Mutating a Minibinder Against an SCP Domain-Containing Protein

The target is an SCP domain-containing protein, with this sequence: MDSNELQLFNKINNARADNGCAPLKRSTSLTRSSEAEAKQRAADDTLDDGNTSSKAAAGGDNWSADRAFDRMMSQNKPTLLNCGLTTMSVGRGTATYERCTLFLICSDRTRVGWVATFR

The starting minibinder is: SPELAAMNNEELIETLPEFIEAFLQHLRDDIEDGESPELVEQHIEDGIRVLQEFEETYERNRREGQ

Predicted structure:
């Protein structure tokens, strides 16, 4: 788990502590798959489609861990604050894409995907 | 832009406000997303170049009766 992923991991555990939940242990076995999913969702522009009762997904152009956390709390708060969970992995992934302004101005942009996988 | 250069003046008049709106929305998004000042400046320069291309194409078409 790199420093960006650890930022999001810690923000989620801090929110859990404020909710009276135990902190989640890191899951190294799920980190690579969470990173791969985050990258794929950034590439496909399906950044929010990975939300389930065991997974939170978020992202956008240049998104920080703070912004991803706020989005995950907005869209999947019950999963993040489920006190019955025991472990979490956070994966960050990026993809470049071309953004065009009415076909006349095109530039490369970076989507950043964030996936938190819970057990 | 080959696509812009191929437009007649009716198409240019219809397209210009769409371009301006989309350009301003993307510029605001870039600022809100924390894009570097250098990238924002480049986007502004690109927009100015495209507006000059609109004017040049419109005047060329007017002279040629298109």
């Amino acid at each position: 788990m790199d420093s960006n992923e650890l930022q999001l991991f810690n923000k989620i555990n801090n929110a859990r502590a404020d909710n009276g939940c135990a902190p989640l242990k890191r899951s190294t076995s799920l980190t690579r798959s969470s990173e791969a999913e985050a990258k794929q969702r950034a590439a496909d522009d399906t950044l929010d489609d990975g939300n389930t009762s065991s997974k939170a997904a978020a992202g956008g152009d240049n998104w920080s861990a703070d912004r991803a956390f706020d989005r995950m709390m907005s869209q999947n708060k019950p999963t993040l604050l489920n006190c019955g969970l025991t472990t979490m992995s956070v994966g960050r992934g990026t993809a470049t894409y071309e953004r065009c302004t009415l076909f006349l101005i095109c530039s490369d942009r970076t989507r950043v995907g964030w996936v938190a996988t819970f057990r | 832009s080959p696509e812009l250069a191929a437009m007649n003046n009716e198409e240019l008049i219809e397209t210009l406000p769409e371009f301006i709106e989309a350009f301003l929305q993307h510029l605001r998004d870039d600022i809100e997303d924390g894009e570097s000042p250098e990238l924002v400046e480049q986007h502004i320069e690109d927009g100015i170049r495209v507006l000059q291309e609109f004017e040049e194409t419109y005047e060329r078409n007017r002279r040629e009766g298109q």

All structures and binding outcomes here are computed predictions, not measurements.

Q: What does Asp30Leu do in the starting binder's second helix?

A: It is predicted to weaken binding. Asp30 forms salt bridges with the target's Arg99 and Arg109, whereas the leucine candidate cannot be placed reliably on the target. Leucine has no charge to offer these arginines, which probably accounts for the loss. The starting design remains the current lead, the design on which each new mutation is made.

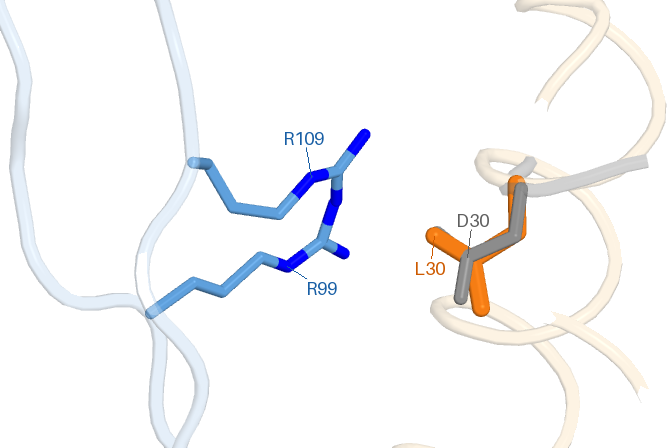
Asp30Leu beside target Arg99 and Arg109, with the old side chain in gray, the new one in orange and target residues in blue. These views use one predicted model apiece and draw its polar contacts as dashes; the discussion ignores those that don't recur across predictions.

Q: How does His43Phe, in the binder's third helix, fare?

A: The calculation favors it, and it becomes the current lead. His43 only grazes the target's Arg99, Ser107 and Arg109, while Phe43 rests against target Thr101 and Ile105. A nonpolar ring plausibly suits the methyl group of threonine and the hydrocarbon side chain of isoleucine better than polar histidine does. Binder Glu18 also gains contact with target Leu102.

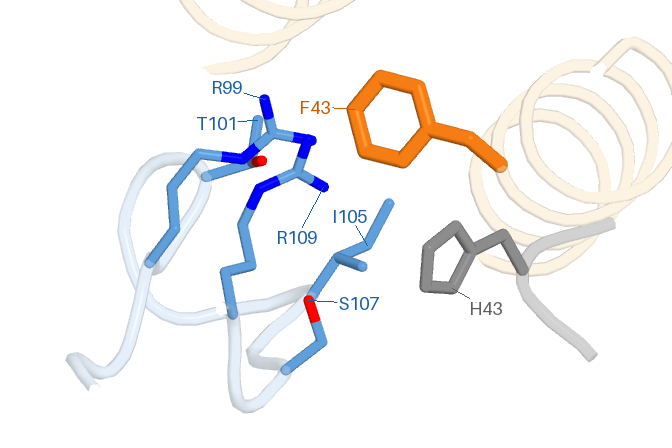
His43Phe with target Arg99, Thr101, Ile105, Ser107 and Arg109.

Q: What happens with Phe43Val at the same position?

A: The predicted effect is strongly negative. Phenylalanine reaches the target's Thr101 and Ile105, but with valine the model finds no dependable binding arrangement. Valine is also hydrophobic, so the likely problem is that it is too short to fill the space. Phe43 stays.

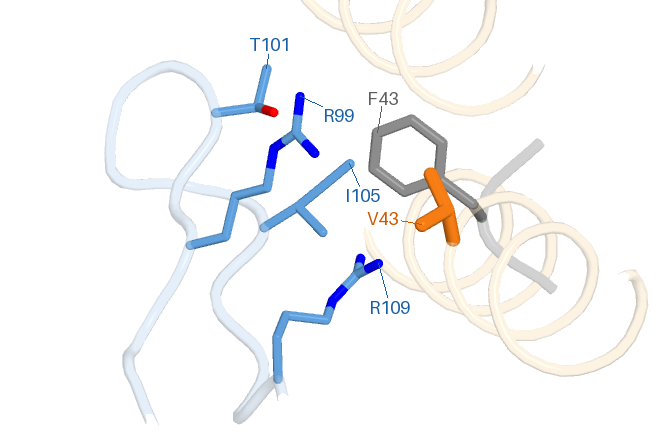
Phe43Val with target Arg99, Thr101, Ile105 and Arg109.

Q: What is the effect of Asp46Trp, one turn farther along that helix?

A: This candidate is far inferior by the score and is dropped. Asp46 lies against the target's Ile105, and with tryptophan the position of the binder becomes uncertain. A hydrophobic partner for isoleucine sounds reasonable, but the bulky indole may not fit where a small aspartate sits.

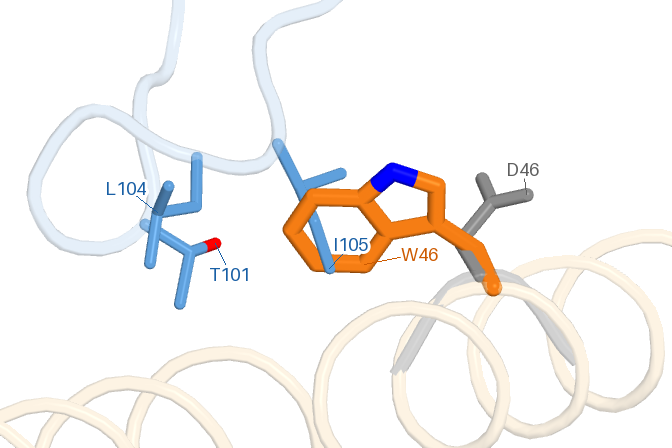
Asp46Trp in an overlay of the two designs, with target Thr101, Leu104 and Ile105.

Q: How does Asp33Asn, in the binder's second helix, compare with the current lead?

A: It is predicted to strengthen binding and is carried forward. Asp33 makes a salt bridge with the target's Arg67 but also sits near the like charge of target Asp61. Neutral Asn33 hydrogen-bonds to Arg67 and nestles against Asp61, which suggests that relieving the repulsion is worth more than the salt bridge.

Elsewhere, binder Asp29 gains a salt bridge with target Arg99. Binder Glu18 loses its contact with target Leu102, and binder Glu32 loses a backbone hydrogen bond with target Arg67.

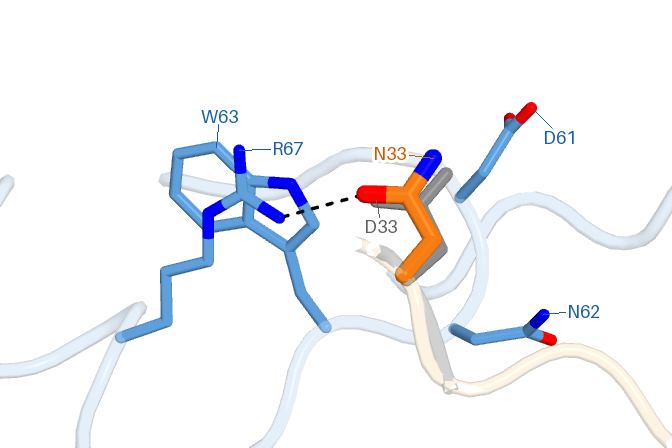
Asp33Asn in an overlay of the two designs, with target Asp61, Asn62, Trp63 and Arg67.

Q: What follows from Gln25Arg, also in the second helix?

A: The candidate is superior by the score and takes over as the current lead. Neither glutamine nor arginine makes a lasting contact with the target, so direct contacts do not explain the gain. The effect may be indirect: binder His26 gains a backbone hydrogen bond with target Arg99, and binder Phe43 regains a contact with target Thr101 that had lapsed. The salt bridge between binder Asp29 and Arg99 disappears.

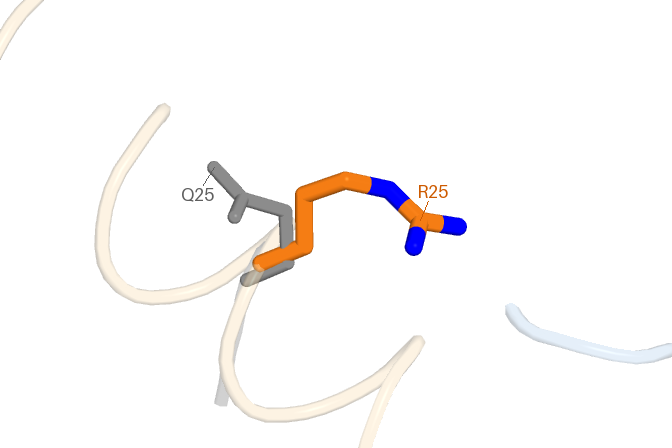
Gln25Arg, with no target residue near enough to draw.

Q: What does Glu35Asp do in the loop between the binder's second and third helices?

A: It is strongly disfavored by the calculation, so Glu35 is kept. Both residues hydrogen-bond to the target's Asn62, and the shorter aspartate even adds a salt bridge with target Arg109. However, the backbone hydrogen bond between binder His26 and target Arg99 is lost. Shortening the side chain may shift the binder's seating, though the contacts do not fully explain so large a drop.

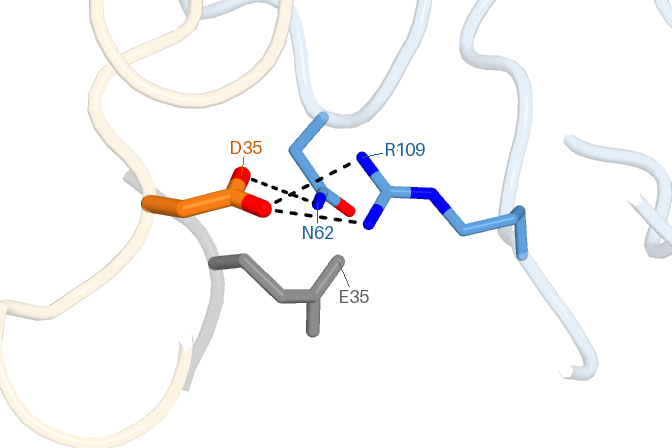
Glu35Asp with target Asn62 and Arg109.

Q: How does the binder respond to Glu38Gln in its third helix?

A: Predicted binding is essentially unchanged, and the current lead stands. Neither side chain engages the target consistently, so removing this negative charge appears to matter little.

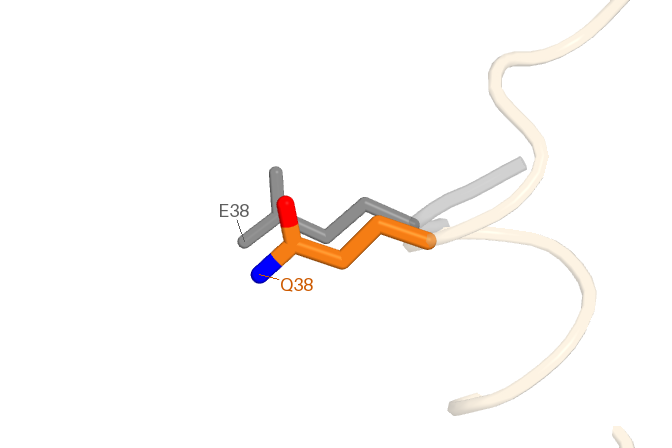
Glu38Gln, with no target residue within drawing range.

Q: What about Arg62Glu, near the end of the binder's third helix?

A: The calculation rates it about level with the current lead, and it is not adopted. The charge is reversed, but neither arginine nor glutamate has a persistent partner on the target, which is probably why the swap is tolerated.

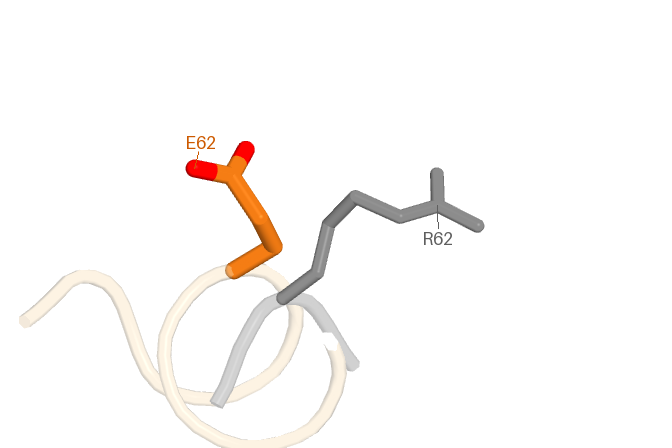
Arg62Glu, shown without any nearby target residue.

Q: What comes of Ala22Ser in the binder's second helix?

A: The predicted effect is neutral, so Ala22 remains. Alanine brushes the target's Thr101, and serine brushes both Thr101 and Leu102. The added hydroxyl makes no hydrogen bond with the target, and the two small residues seem interchangeable here.

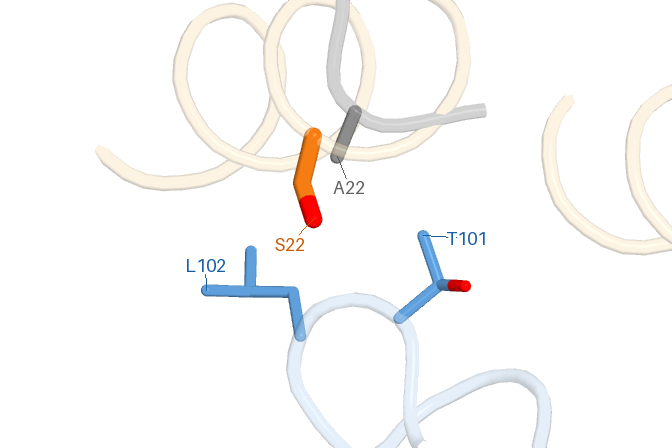
Ala22Ser with target Thr101 and Leu102.

Q: How does Asp30Lys fare in the same helix?

A: It is predicted to weaken binding greatly and is discarded. Aspartate pairs with the target's Arg99 and Arg109, while the lysine candidate yields no trustworthy complex. Lysine would bring a positive charge up to positive partners. Together with the leucine result, this suggests that position 30 needs its negative charge.

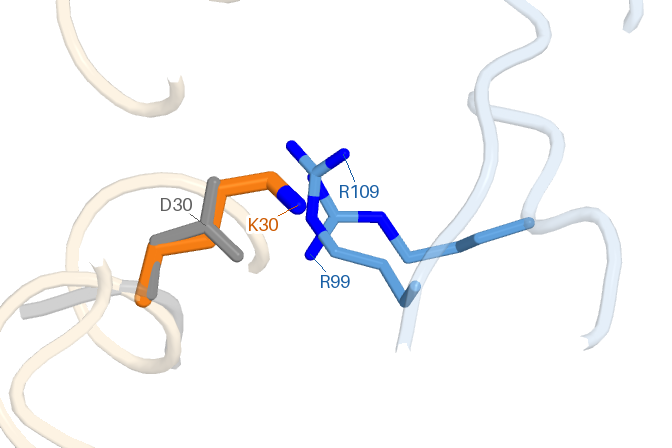
Asp30Lys in an overlay of the two designs, with target Arg99 and Arg109.

Q: What is the result of Glu32Pro, late in the binder's second helix?

A: By the score it is far inferior, and the current lead is retained. Glu32 has only a glancing contact with the target's Arg67, yet with proline the binder's placement is no longer reliable. Proline lacks the backbone NH that a helix uses for hydrogen bonding, so it may distort the stretch that presents binder Asp30 and Asn33.

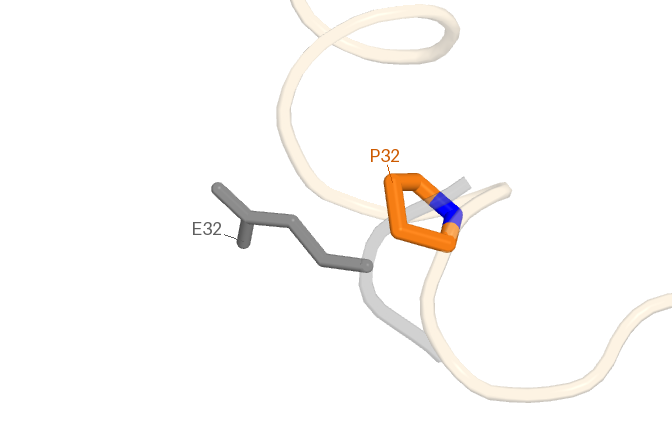
Glu32Pro in an overlay of the two designs, with no target residue close enough to draw.

Q: What does Asn33His do next door?

A: The calculation strongly disfavors it, and Asn33 stays. Asparagine touches the target's Asp61 and hydrogen-bonds to its Arg67. Histidine gives up the Asp61 contact and leans against Arg67, with a hydrogen bond that now involves the backbone. Binder His26 also loses its backbone hydrogen bond with target Arg99. The ring probably fits this site less well than a compact amide.

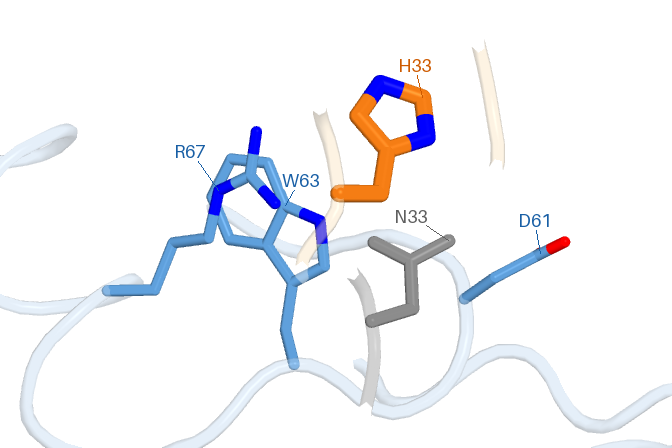
Asn33His with target Asp61, Trp63 and Arg67.

Q: How does Phe23Leu, in the binder's second helix, turn out?

A: Its predicted effect is sharply negative, so it is not kept. Phe23 presses against the target's Ile105, whereas leucine only skims Ile105 and Thr101. Binder Phe43 also loses contact with Thr101, and a new backbone hydrogen bond between binder Asn33 and target Asn62 does not compensate. The smaller side chain probably leaves the hydrophobic center of the interface underfilled.

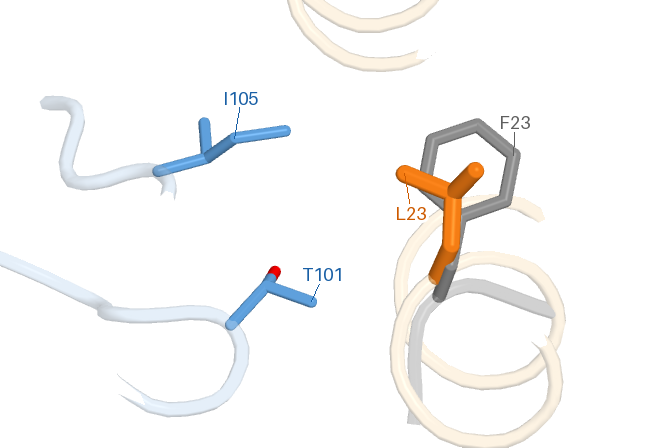
Phe23Leu with target Thr101 and Ile105.

Q: What happens with Thr15Gln, earlier in that helix?

A: This mutation is predicted to weaken binding and is set aside. Threonine lightly touches the target's Leu102, and glutamine lightly touches Leu102 and Phe103. Binder Asn33 gains a backbone hydrogen bond with target Asn62, but binder Phe43 loses contact with target Thr101, and binder Glu35 approaches the like charge of target Asp61. A longer polar side chain beside this hydrophobic loop may nudge the binder into a poorer position.

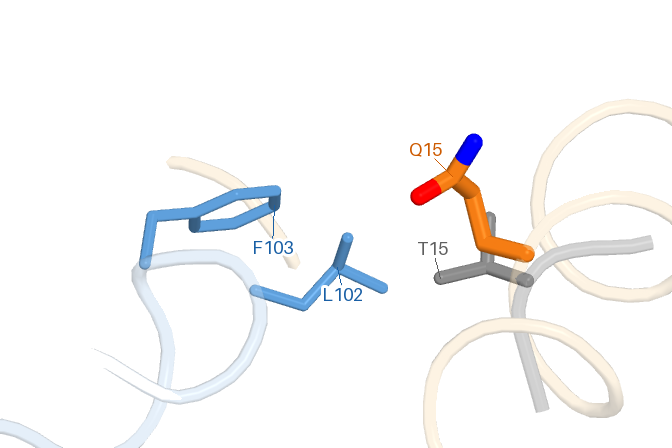
Thr15Gln with target Leu102 and Phe103.

Q: And what of Thr15Val?

A: It is about even with the current lead by the score, so Thr15 remains. Valine keeps the same faint contact with the target's Leu102, and binder Glu35 gains a salt bridge with target Arg109 to no clear benefit. Valine and threonine have similar branched shapes, which suggests that shape matters more here than the hydroxyl.

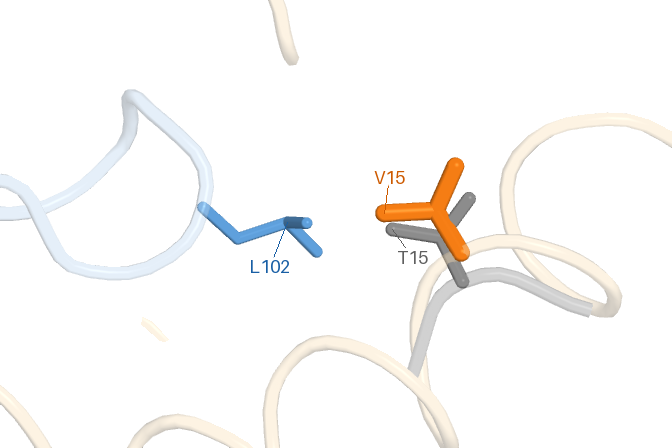
Thr15Val with target Leu102.

Q: What is the effect of Phe23Arg on the binder?

A: A large loss of binding is predicted, and Phe23 is kept. The ring's contact with the target's Ile105 gives way to a complex that cannot be modelled with confidence. Arginine is large, but it is flexible and charged, and so is probably a poor match for a nonpolar surface. With the leucine result, this points to a need for both bulk and hydrophobicity.

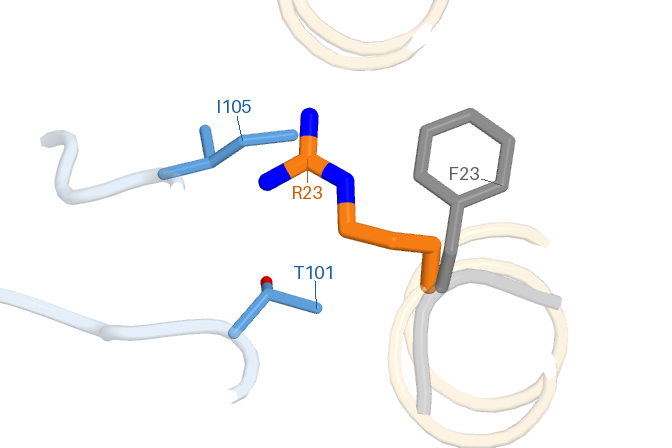
Phe23Arg in an overlay of the two designs, with target Thr101 and Ile105.

Q: How does Phe43Leu compare, in the binder's third helix?

A: It is heavily disfavored by the calculation and is dropped. Phenylalanine covers the target's Thr101 and Ile105, while leucine just reaches Ile105. Binder His26 loses its backbone hydrogen bond with target Arg99 and its packing against Thr101, and binder Asp30 loses its salt bridge with Arg99.

Binder Asp29 now touches and pairs with Arg99, and binder Asn33 gains a backbone hydrogen bond with target Asn62, but these do not make up the difference. The histidine, valine and leucine results together suggest that this position calls for a broad, nonpolar ring.

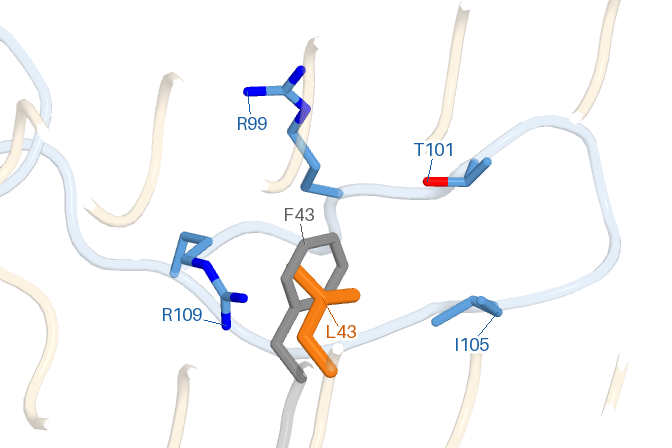
Phe43Leu with target Arg99, Thr101, Ile105 and Arg109.

Q: What does Asn33Leu do in the binder's second helix?

A: The predicted effect is strongly negative, and the current lead holds. Leucine still lies against the target's Asp61, but its side chain cannot hydrogen-bond to target Arg67 as asparagine does. Other links go too: binder His26's backbone hydrogen bond with target Arg99, binder Glu35's hydrogen bond with target Asn62, and binder Phe43's contact with target Thr101. Removing aspartate's charge therefore seems to help only when a compact polar group takes its place.

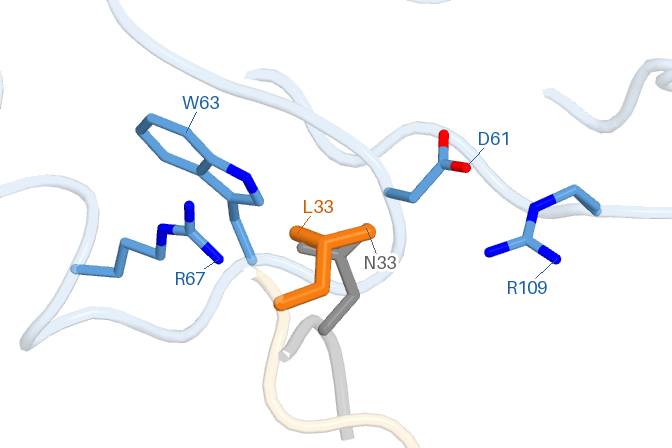
Asn33Leu with target Asp61, Trp63, Arg67 and Arg109.

The best design overall carries Gln25Arg/Asp33Asn/His43Phe. It is far superior to the starting design by the score, and its interface is predicted with confidence.

Its sequence is: SPELAAMNNEELIETLPEFIEAFLRHLRDDIENGESPELVEQFIEDGIRVLQEFEETYERNRREGQ

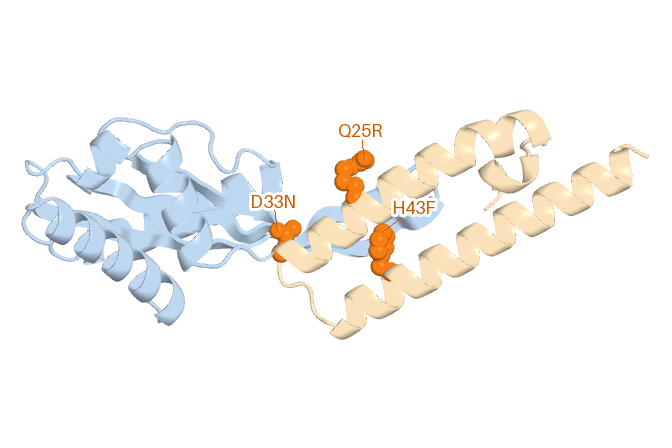
The final complex, with the target in pale blue, the binder in pale orange and the side chains that differ from the start as orange spheres.

For this target, the predictions favor a well-filled hydrophobic contact with the stretch from Thr101 to Ile105. Binder Phe23 and Phe43 both meet target Ile105, and the aliphatic replacements tried at either position do much worse. Binder Phe19, Val50, Phe54, Leu4, Met7 and Glu3 extend the contact over target Leu102 to Ile105, although their importance is untested. So is that of binder His26, which hydrogen-bonds with target Arg99 and Thr101.

On the polar side, the predictions favor a negative charge at binder position 30, facing target Arg99 and Arg109, and a small neutral amide at position 33, between target Asp61 and Arg67. They prefer glutamate to aspartate at position 35, beside target Asn62, and arginine to glutamine at position 25, apparently for indirect reasons. Binder positions 22, 38 and 62 tolerate the substitutions tried.

The calculations argue against a nonpolar or positive residue at binder position 30, a charged arginine at 23, proline at 32, histidine or leucine at 33, tryptophan's bulk at 46 and glutamine at 15.